Side-chain replacements in a nanobody against a probable Brix domain protein

The target is the probable Brix domain-containing ribosomal biogenesis protein from Thermoprotei.

Target sequence: MVKKKIIVTTSHRPSPRTRTFVKELSSVLPFSVKINRGKKTLTDLLIDALTINANRLIVVHERKGNPSALKVYVVEGKKLKEYVTFNLAGVALWRELTNVSKVYNPESIAVEFHEEELAVLVEKITFSFNAKILYDENLKREFDVIVSLKPRNKTVLLLFINPSINKIVGPILKIKEVKGNNI

Starting nanobody, numbered sequentially rather than by an antibody scheme: QVQLQESGGGLVQAGGSLRLSCAASGRTFSDYDMGWFRQAPGKEREFVATVLSDDGITVYADFVKGRFTLSRDNAKNMVYLQMNSLKPEDTAVYYCGAQHIDNLGYREEDFDYWGQGTQVTVSS

Co-folded model of the target and the binder:
């Protein structure tokens, strides 16, 4: 079965920090392709998606030079459909962390599900990343990457974990809000 | 409200080490990510490092990674910045800052509370 790809790109004129974040994010998403935004329109990105057989487009937006949102589109026929926006309080880059590891060409990703309060967020992340929901913690080592969600007061911390060694393998995202439509 | 007091600054020769401390009092220490910034004369206050409340995850600016180690002691409400391999360009006033755990930013305006600062001077 041919796996569907994910395009990861930026808004126009991204800061160096946003470019680094996109590189780090794409490194932990199976079958993802980083594309430089340049002067490409959404129509141009749709053409790219159809050409490489991508079913998701993730556009990283920024505010004051920092990643501030992930806007996710679904490729449906010959159209892009807005699916969800994850508004971010901020990110920590993998390069800024210690006691981390790196994953190379991951082929599988799952999102941990432990708390009913997070069910909608888990659903949106899972669909956006072409991931599976991990219901049984005993199965987590069957995946190359685990998305771990840590609720805080009004935000949720999102981590990418290599379950075999229990180390962070990607950027950290702090999610403050999720806005989106049903598909 | 959180009150912050730095200590441990001083004069040191290049290649040397210092350990800065930050004592926090007031509201629950665990509700804050704790960080250090520095300000050299004529320059803006710049991010050095932050330690998140969750599991002690530590974020470093590129210019100090590998040389500085940030830690926190929740039992004592203390934050420590171990600075090794100091260079003359590390000379600055170092400020302890507190950022609510619902934020994650690296600019001065992203932090809610500040200490008075402690001077670090590195001679060549």
């Amino acid at each position: 079965m041919v796996k569907k790809k994910i395009i990861v790109t930026t808004s126009h004129r991204p800061s160096p920090r946003t470019r680094t974040f996109v590189k780090e994010l794409s490194s932990v998403l199976p079958f993802s392709v980083k594309i430089n935004r340049g002067k490409k329109t959404l129509t141009d990105l749709l053409i790219d998606a159809l050409t490489i057989n991508a079913n998701r487009l993730i556009v990283v937006h920024e505010r004051k030079g920092n990643p501030s949102a992930l806007k996710v589109y679904v490729v449906e026929g010959k159209k892009l459909k807005e699916y969800v926006t994850f508004n971010l309080a901020g990110v920590a880059l993998w390069r800024e962390l210690t006691n981390v590891s790196k994953v190379y060409n991951p082929e599988s990703i799952a999102v941990e599900f432990h708390e009913e309060e997070l069910a909608v967020l888990v659903e949106k992340i899972t669909f956006s990343f072409n991931a599976k929901i991990l219901y049984d913690e005993n199965l987590k080592r069957e995946f190359d990457v685990i998305v771990s969600l840590k609720p805080r007061n009004k935000t949720v911390l999102l981590l990418f974990i290599n379950p075999s060694i229990n180390k962070i393998v990607g950027p950290i995202l702090k999610i403050k809000e999720v806005k989106g439509n049903n598909i | 409200q959180v009150q912050l007091q730095e200590s441990g600054g001083g004069l040191v020769q290049a290649g040397g080490s210092l350990r800065l401390s930050c004592a926090a009092s007031g509201r629950t220490f665990s509700d804050y990510d704790m960080g250090w910034f520095r300000q050299a004369p004529g320059k803006e206050r710049e991010f050095v490092a932050t330690v998140l409340s969750d599991d002690g995850i530590t974020v470093y600016a590129d210019f100090v990674k590998g040389r500085f180690t940030l830690s926190r002691d929740n039992a004592k409400n203390m934050v420590y910045l171990q600075m090794n391999s100091l260079k003359p360009e590390d000379t600055a006033v170092y400020y302890c800052g507190a950022q609510h755990i619902d934020n994650l930013g690296y600019r001065e305006e992203d932090f809610d509370y500040w200490g008075q600062g402690t001077q670090v001077t590195v001679s060549s």

Every structure and outcome here is a computed prediction, not an experimental measurement.

The first step is p.Tyr106Phe in CDR3, where the tyrosine lies against target Arg17 and Val91 and hydrogen-bonds to the Val91 backbone. The replacement is predicted to strengthen binding greatly and enters the parent sequence, the best design so far. Phenylalanine keeps Arg17 and contacts Ala92 instead of Val91. Since the hydrogen bond proves dispensable, this spot probably suits a purely nonpolar ring.

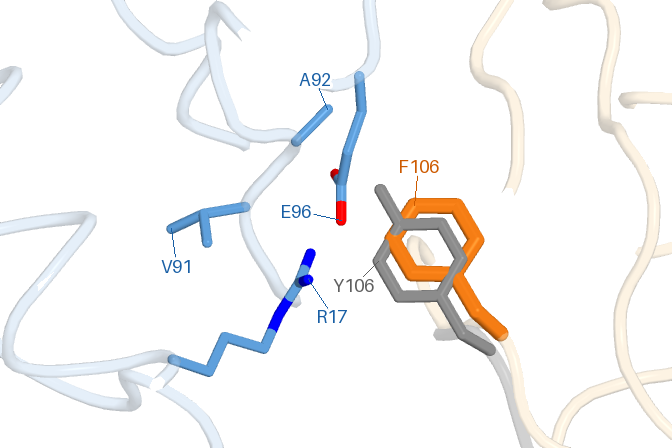
p.Tyr106Phe, with the old side chain gray, the new one orange, and target Arg17, Val91, Ala92 and Glu96 blue. Each close-up shows one of several predicted models, with close polar atoms joined by dashes; a bond that most other predictions lack is treated as absent in the text.

In CDR2, p.Leu52Phe replaces a leucine that only grazes target Leu157. Predicted affinity is lower, so leucine stays. The ring makes fuller contact with Leu157, but binder Lys65 loses its hydrogen bond to the target Leu97 backbone, and binder His100 leaves target Asn153. The extra bulk may shift the rest of the interface.

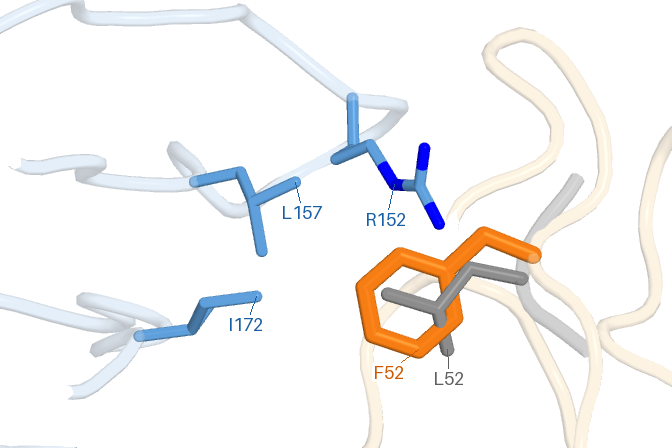
p.Leu52Phe with target Arg152, Leu157 and Ile172.

The next step, p.Ile101Val, shortens a CDR3 residue that rests on target Arg152 and hydrogen-bonds through its backbone to target Lys174. The variant is less likely to bind, by the model, and is set aside. Both interactions survive, so the contacts do not explain the decline, though valine may bury less surface.

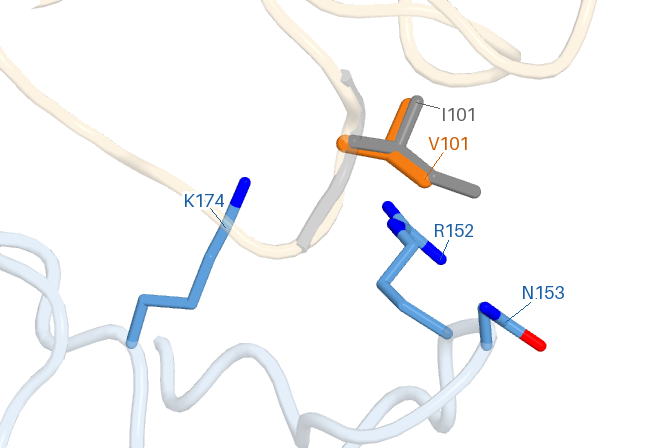
p.Ile101Val with target Arg152, Asn153 and Lys174.

Binder Val59, in CDR2, sits against target Ala92 and Glu96. Here p.Val59His is predicted to be severely damaging, and valine remains. The model cannot place the variant reliably on the target. A larger, polar ring plausibly fails to fit a space suited to a compact aliphatic group.

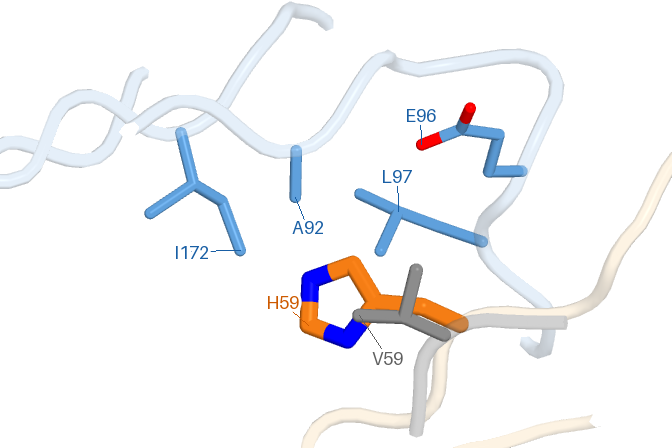
p.Val59His with target Ala92, Glu96, Leu97 and Ile172.

With p.Asp54Arg, the charge is reversed at a CDR2 position touching target Arg152. This is predicted to be advantageous, and the parent sequence now carries both Arg54 and Phe106. The arginine hydrogen-bonds to target Asn153, while binder Asp55 gains a salt bridge to Arg152. Binder His100 loses its contact with Asn153, and binder Asp102 a hydrogen bond to it. The benefit may come from arginine's reach and from leaving Arg152 to the neighboring aspartate.

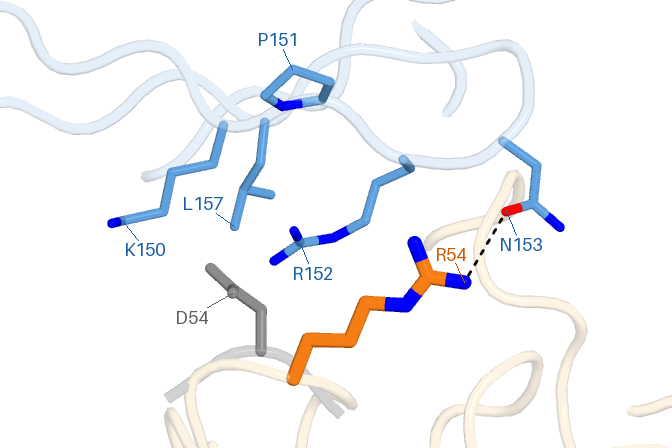
p.Asp54Arg with target Lys150, Pro151, Arg152, Asn153 and Leu157.

Leu104 of CDR3 nestles against target Gly90, Val91 and Lys174. The replacement p.Leu104Gln is predicted to weaken binding sharply and is not kept. Glutamine contacts Ala89 instead, and the interface rearranges. Binder Gly105 gains a backbone hydrogen bond to Ala89, binder Phe106 meets Val91, and target Arg152 trades binder Asp55 for Asp33. Binder Ile57 loses target Ile168, and binder Asp102 loses its bond to the target Asn153 backbone. An amide seems a poor substitute for leucine's close nonpolar fit.

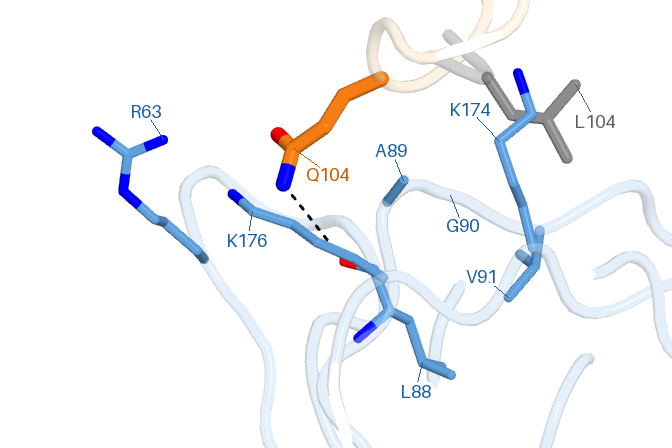
p.Leu104Gln with target Ala89, Gly90, Val91 and Lys174 among the surrounding residues.

Next door, p.Asn103Ala trims a CDR3 residue whose backbone hydrogen-bonds to target Lys174. The replacement is predicted to be tolerated, with no clear gain, so the parent sequence keeps asparagine. Alanine makes the same bond, which suggests that the main chain does the work here.

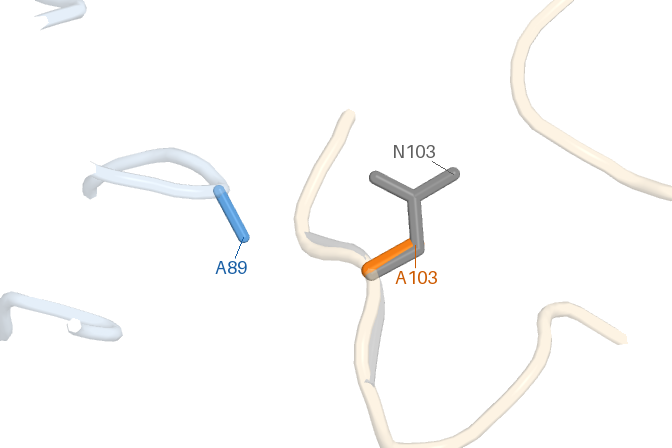
p.Asn103Ala with target Ala89.

In the parent sequence, Ile57 of CDR2 covers a hydrophobic patch formed by target Leu159, Ile168 and Ile172. With p.Ile57Tyr, predicted affinity is much lower, and isoleucine is retained. Tyrosine touches the same residues, so the contacts alone give no explanation. Its flat, hydroxyl-bearing ring may match the patch less well than a branched aliphatic chain.

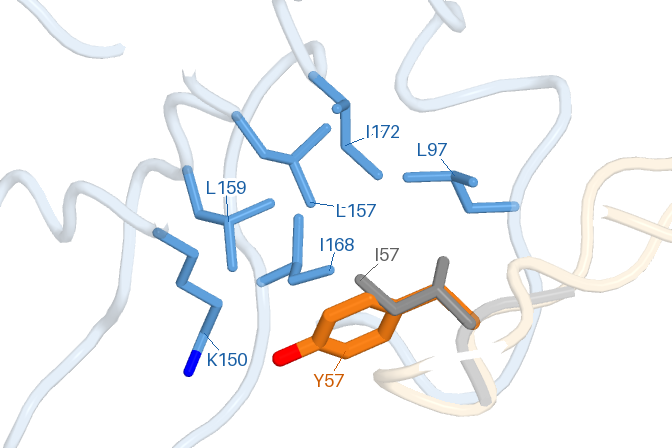
p.Ile57Tyr with target Leu159, Ile168, Ile172 and nearby residues.

The step p.Val59Leu returns to the CDR2 valine, which now contacts target Ala92, Glu96 and Leu97. The model finds this variant far less likely to bind, and it is dropped. Leucine keeps Ala92 and Leu97 but loses Glu96. Taken with histidine, this suggests that the site needs valine's small size and shape, and that hydrophobicity alone is insufficient.

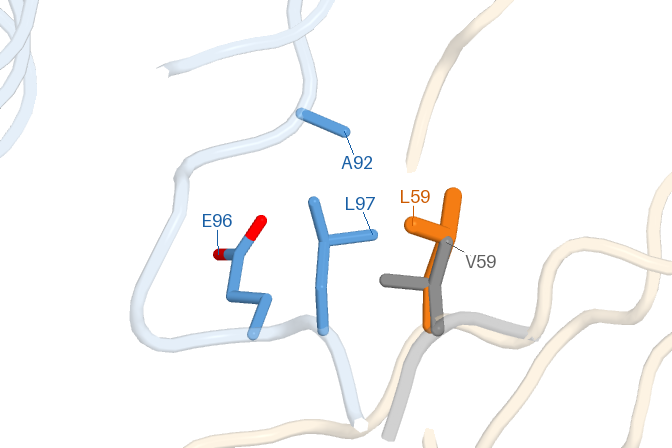
p.Val59Leu with target Ala92, Glu96 and Leu97.

Another CDR2 charge reversal, p.Asp55Arg, acts on the aspartate paired with target Arg152. It is predicted to be highly damaging, so Asp55 stays. No dependable bound arrangement emerges. The replacement removes the salt bridge partner and presumably brings a positive charge toward target Arg152 and Lys150, where repulsion is likely.

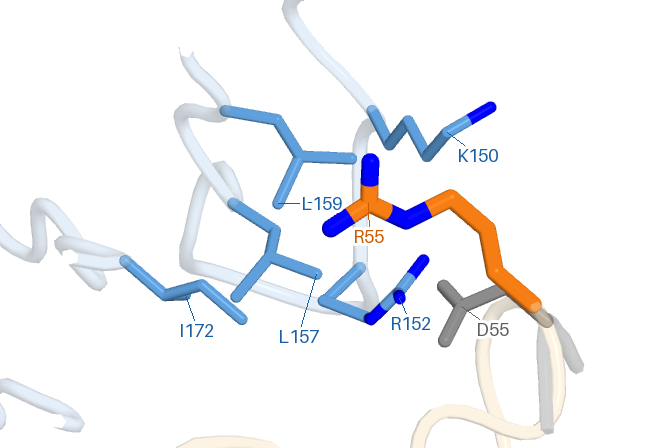
p.Asp55Arg, with the variant overlaid on the parent's pose, near target Lys150, Arg152 and Leu157.

Asp102 of CDR3 lies along the target loop of Asn153, Lys154 and Thr155, hydrogen-bonding to the backbone of each and to the Thr155 side chain. The replacement p.Asp102Tyr is predicted to weaken binding drastically and is discarded. The variant's position on the target is uncertain. A small carboxylate can accept hydrogen bonds from several directions within a loop, which a bulky phenol probably cannot reproduce.

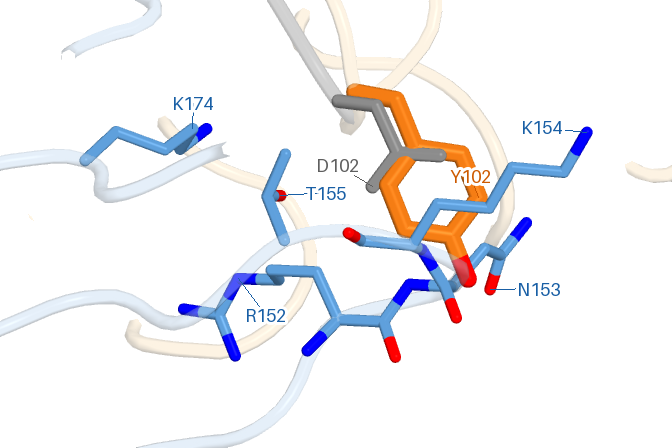
p.Asp102Tyr, with the variant overlaid on the parent's pose, near target Asn153, Lys154 and Thr155.

The replacement p.Ser53Gly removes a CDR2 side chain that just brushes target Arg152. Predicted affinity is essentially unchanged, and serine stays. Glycine has no consistent target contact, and binder Ile101 loses a contact with target Asn153 at no evident cost. The serine appears to contribute little.

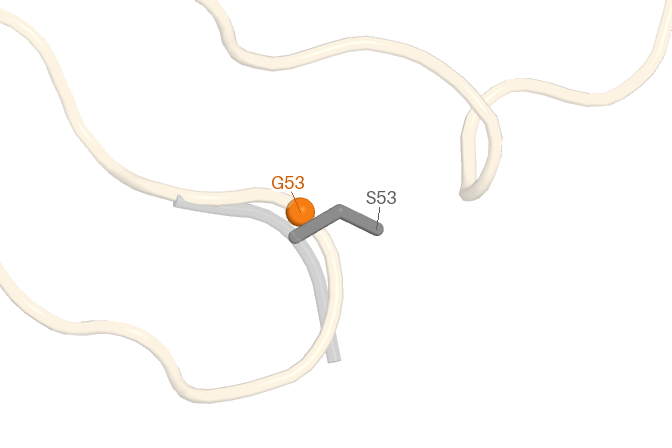
p.Ser53Gly, with no target residue close enough to be drawn.

With p.Ile57Val, the binder residue covering target Leu159, Ile168 and Ile172 becomes smaller. Binding is predicted to weaken, though less than with tyrosine, and the parent sequence stands. Valine loses Leu159 and only skims Leu97, Ile168 and Ile172. It seems to offer suitable chemistry with too little reach.

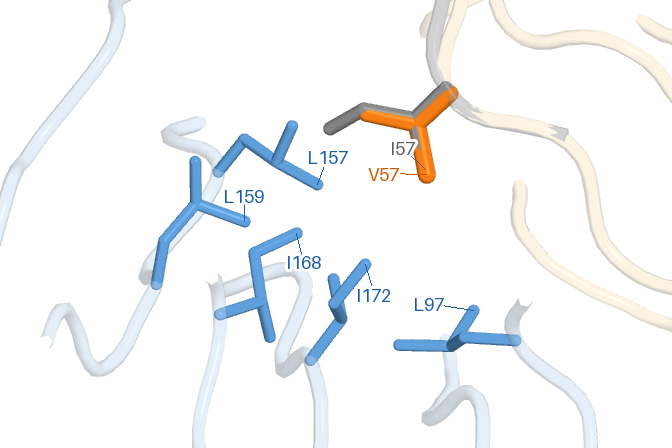
p.Ile57Val with target Leu97, Leu157, Leu159, Ile168 and Ile172.

The step p.Leu104Ile moves the branch point of the CDR3 side chain that meets target Gly90, Val91 and Lys174. By the model, binding becomes much less likely, so leucine is kept. Isoleucine makes only glancing contact with Ala89 and Lys174, and binder Ile101 loses target Asn153. Both this isomer and glutamine give up Gly90 and Val91, pointing to a need for leucine's particular shape.

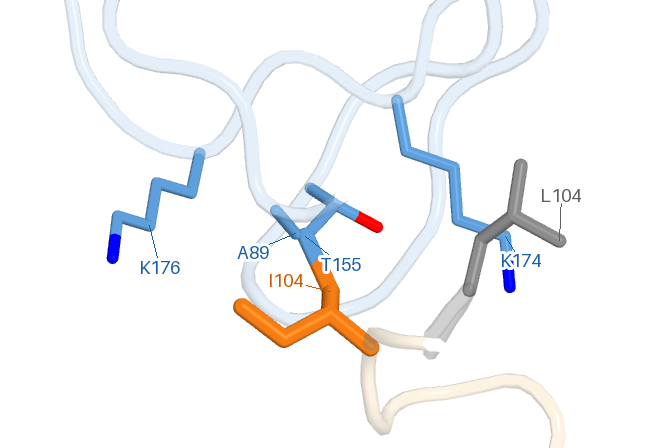
p.Leu104Ile, with the old binder overlaid on the new pose, near target Ala89, Thr155, Lys174 and Lys176.

In the current parent sequence, Leu52 of CDR2 rests against target Leu157. The replacement p.Leu52Asn is predicted to be very damaging and is not adopted. The model finds no convincing placement for this variant. Asparagine resembles leucine in outline but is polar, so, given the phenylalanine result, the site probably prefers a nonpolar group of moderate size.

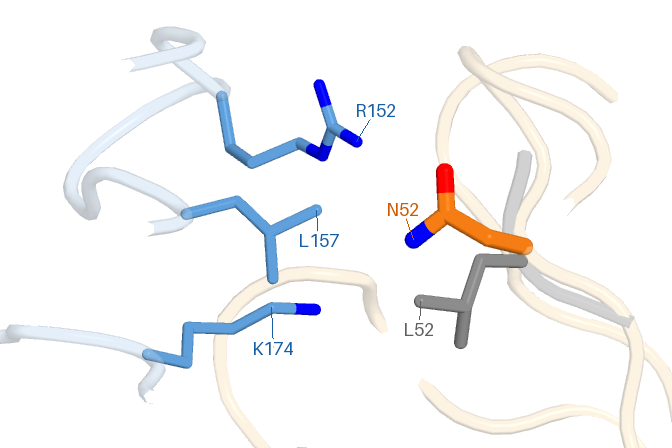
p.Leu52Asn, with the variant overlaid on the parent's pose, near target Arg152, Leu157 and Lys174.

The step p.Ser53Glu puts an acid in place of the CDR2 serine at the fringe of target Arg152. Its predicted effect is neutral, and the parent sequence is unchanged. Glutamate finds no lasting target partner. Binder Arg54 gains contact with Arg152, while binder Asp33 loses its salt bridge to target Lys174. As with glycine, the position seems too peripheral to matter much.

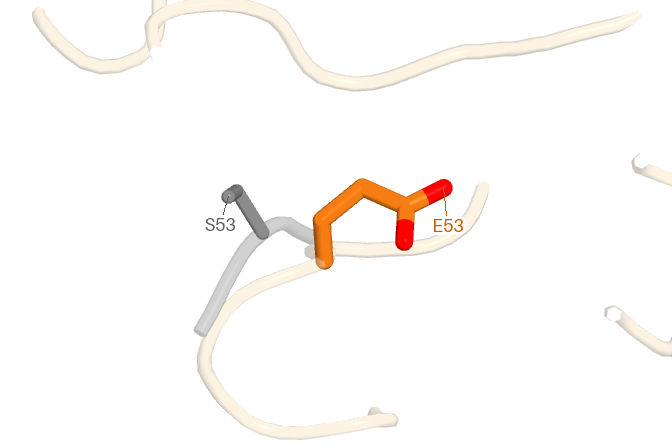
p.Ser53Glu, with no target residue near enough to be shown.

The best design overall combines p.Tyr106Phe and p.Asp54Arg. Its interface is modelled with confidence, and its predicted affinity is much higher than that of the starting nanobody.

Final sequence: QVQLQESGGGLVQAGGSLRLSCAASGRTFSDYDMGWFRQAPGKEREFVATVLSRDGITVYADFVKGRFTLSRDNAKNMVYLQMNSLKPEDTAVYYCGAQHIDNLGFREEDFDYWGQGTQVTVSS

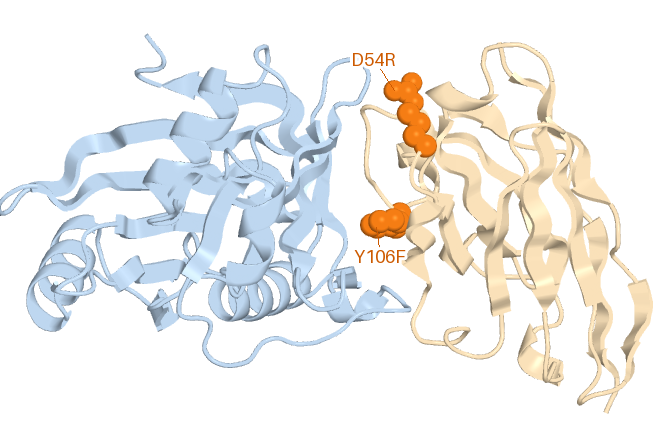
The final complex, with the target pale blue, the binder pale orange and the side chains that differ from the start as orange spheres.

Against this target, the predictions favor closely fitted nonpolar side chains: binder Phe106 on target Arg17 and Ala92, Leu104 on Gly90, Val91 and Lys174, Val59 on Ala92, Glu96 and Leu97, Ile57 on Leu159, Ile168 and Ile172, and Leu52 on Leu157. Along the target's loop from Arg152 to Thr155, they favor binder Asp102 for backbone hydrogen bonds, Asp55 for the Arg152 salt bridge, Arg54 for reaching Asn153, and isoleucine over valine at 101.

Binder positions 53 and 103 accept the replacements tried, without gain. The binder's Asp33, Tyr60 and Lys65 also make polar contacts, but their importance is untested. The predictions argue against extra bulk at binder positions 52, 57, 59 and 102, shorter chains at 57 and 101, polar groups at 52 and 104, a positive charge at 55, and even altered branching at 104.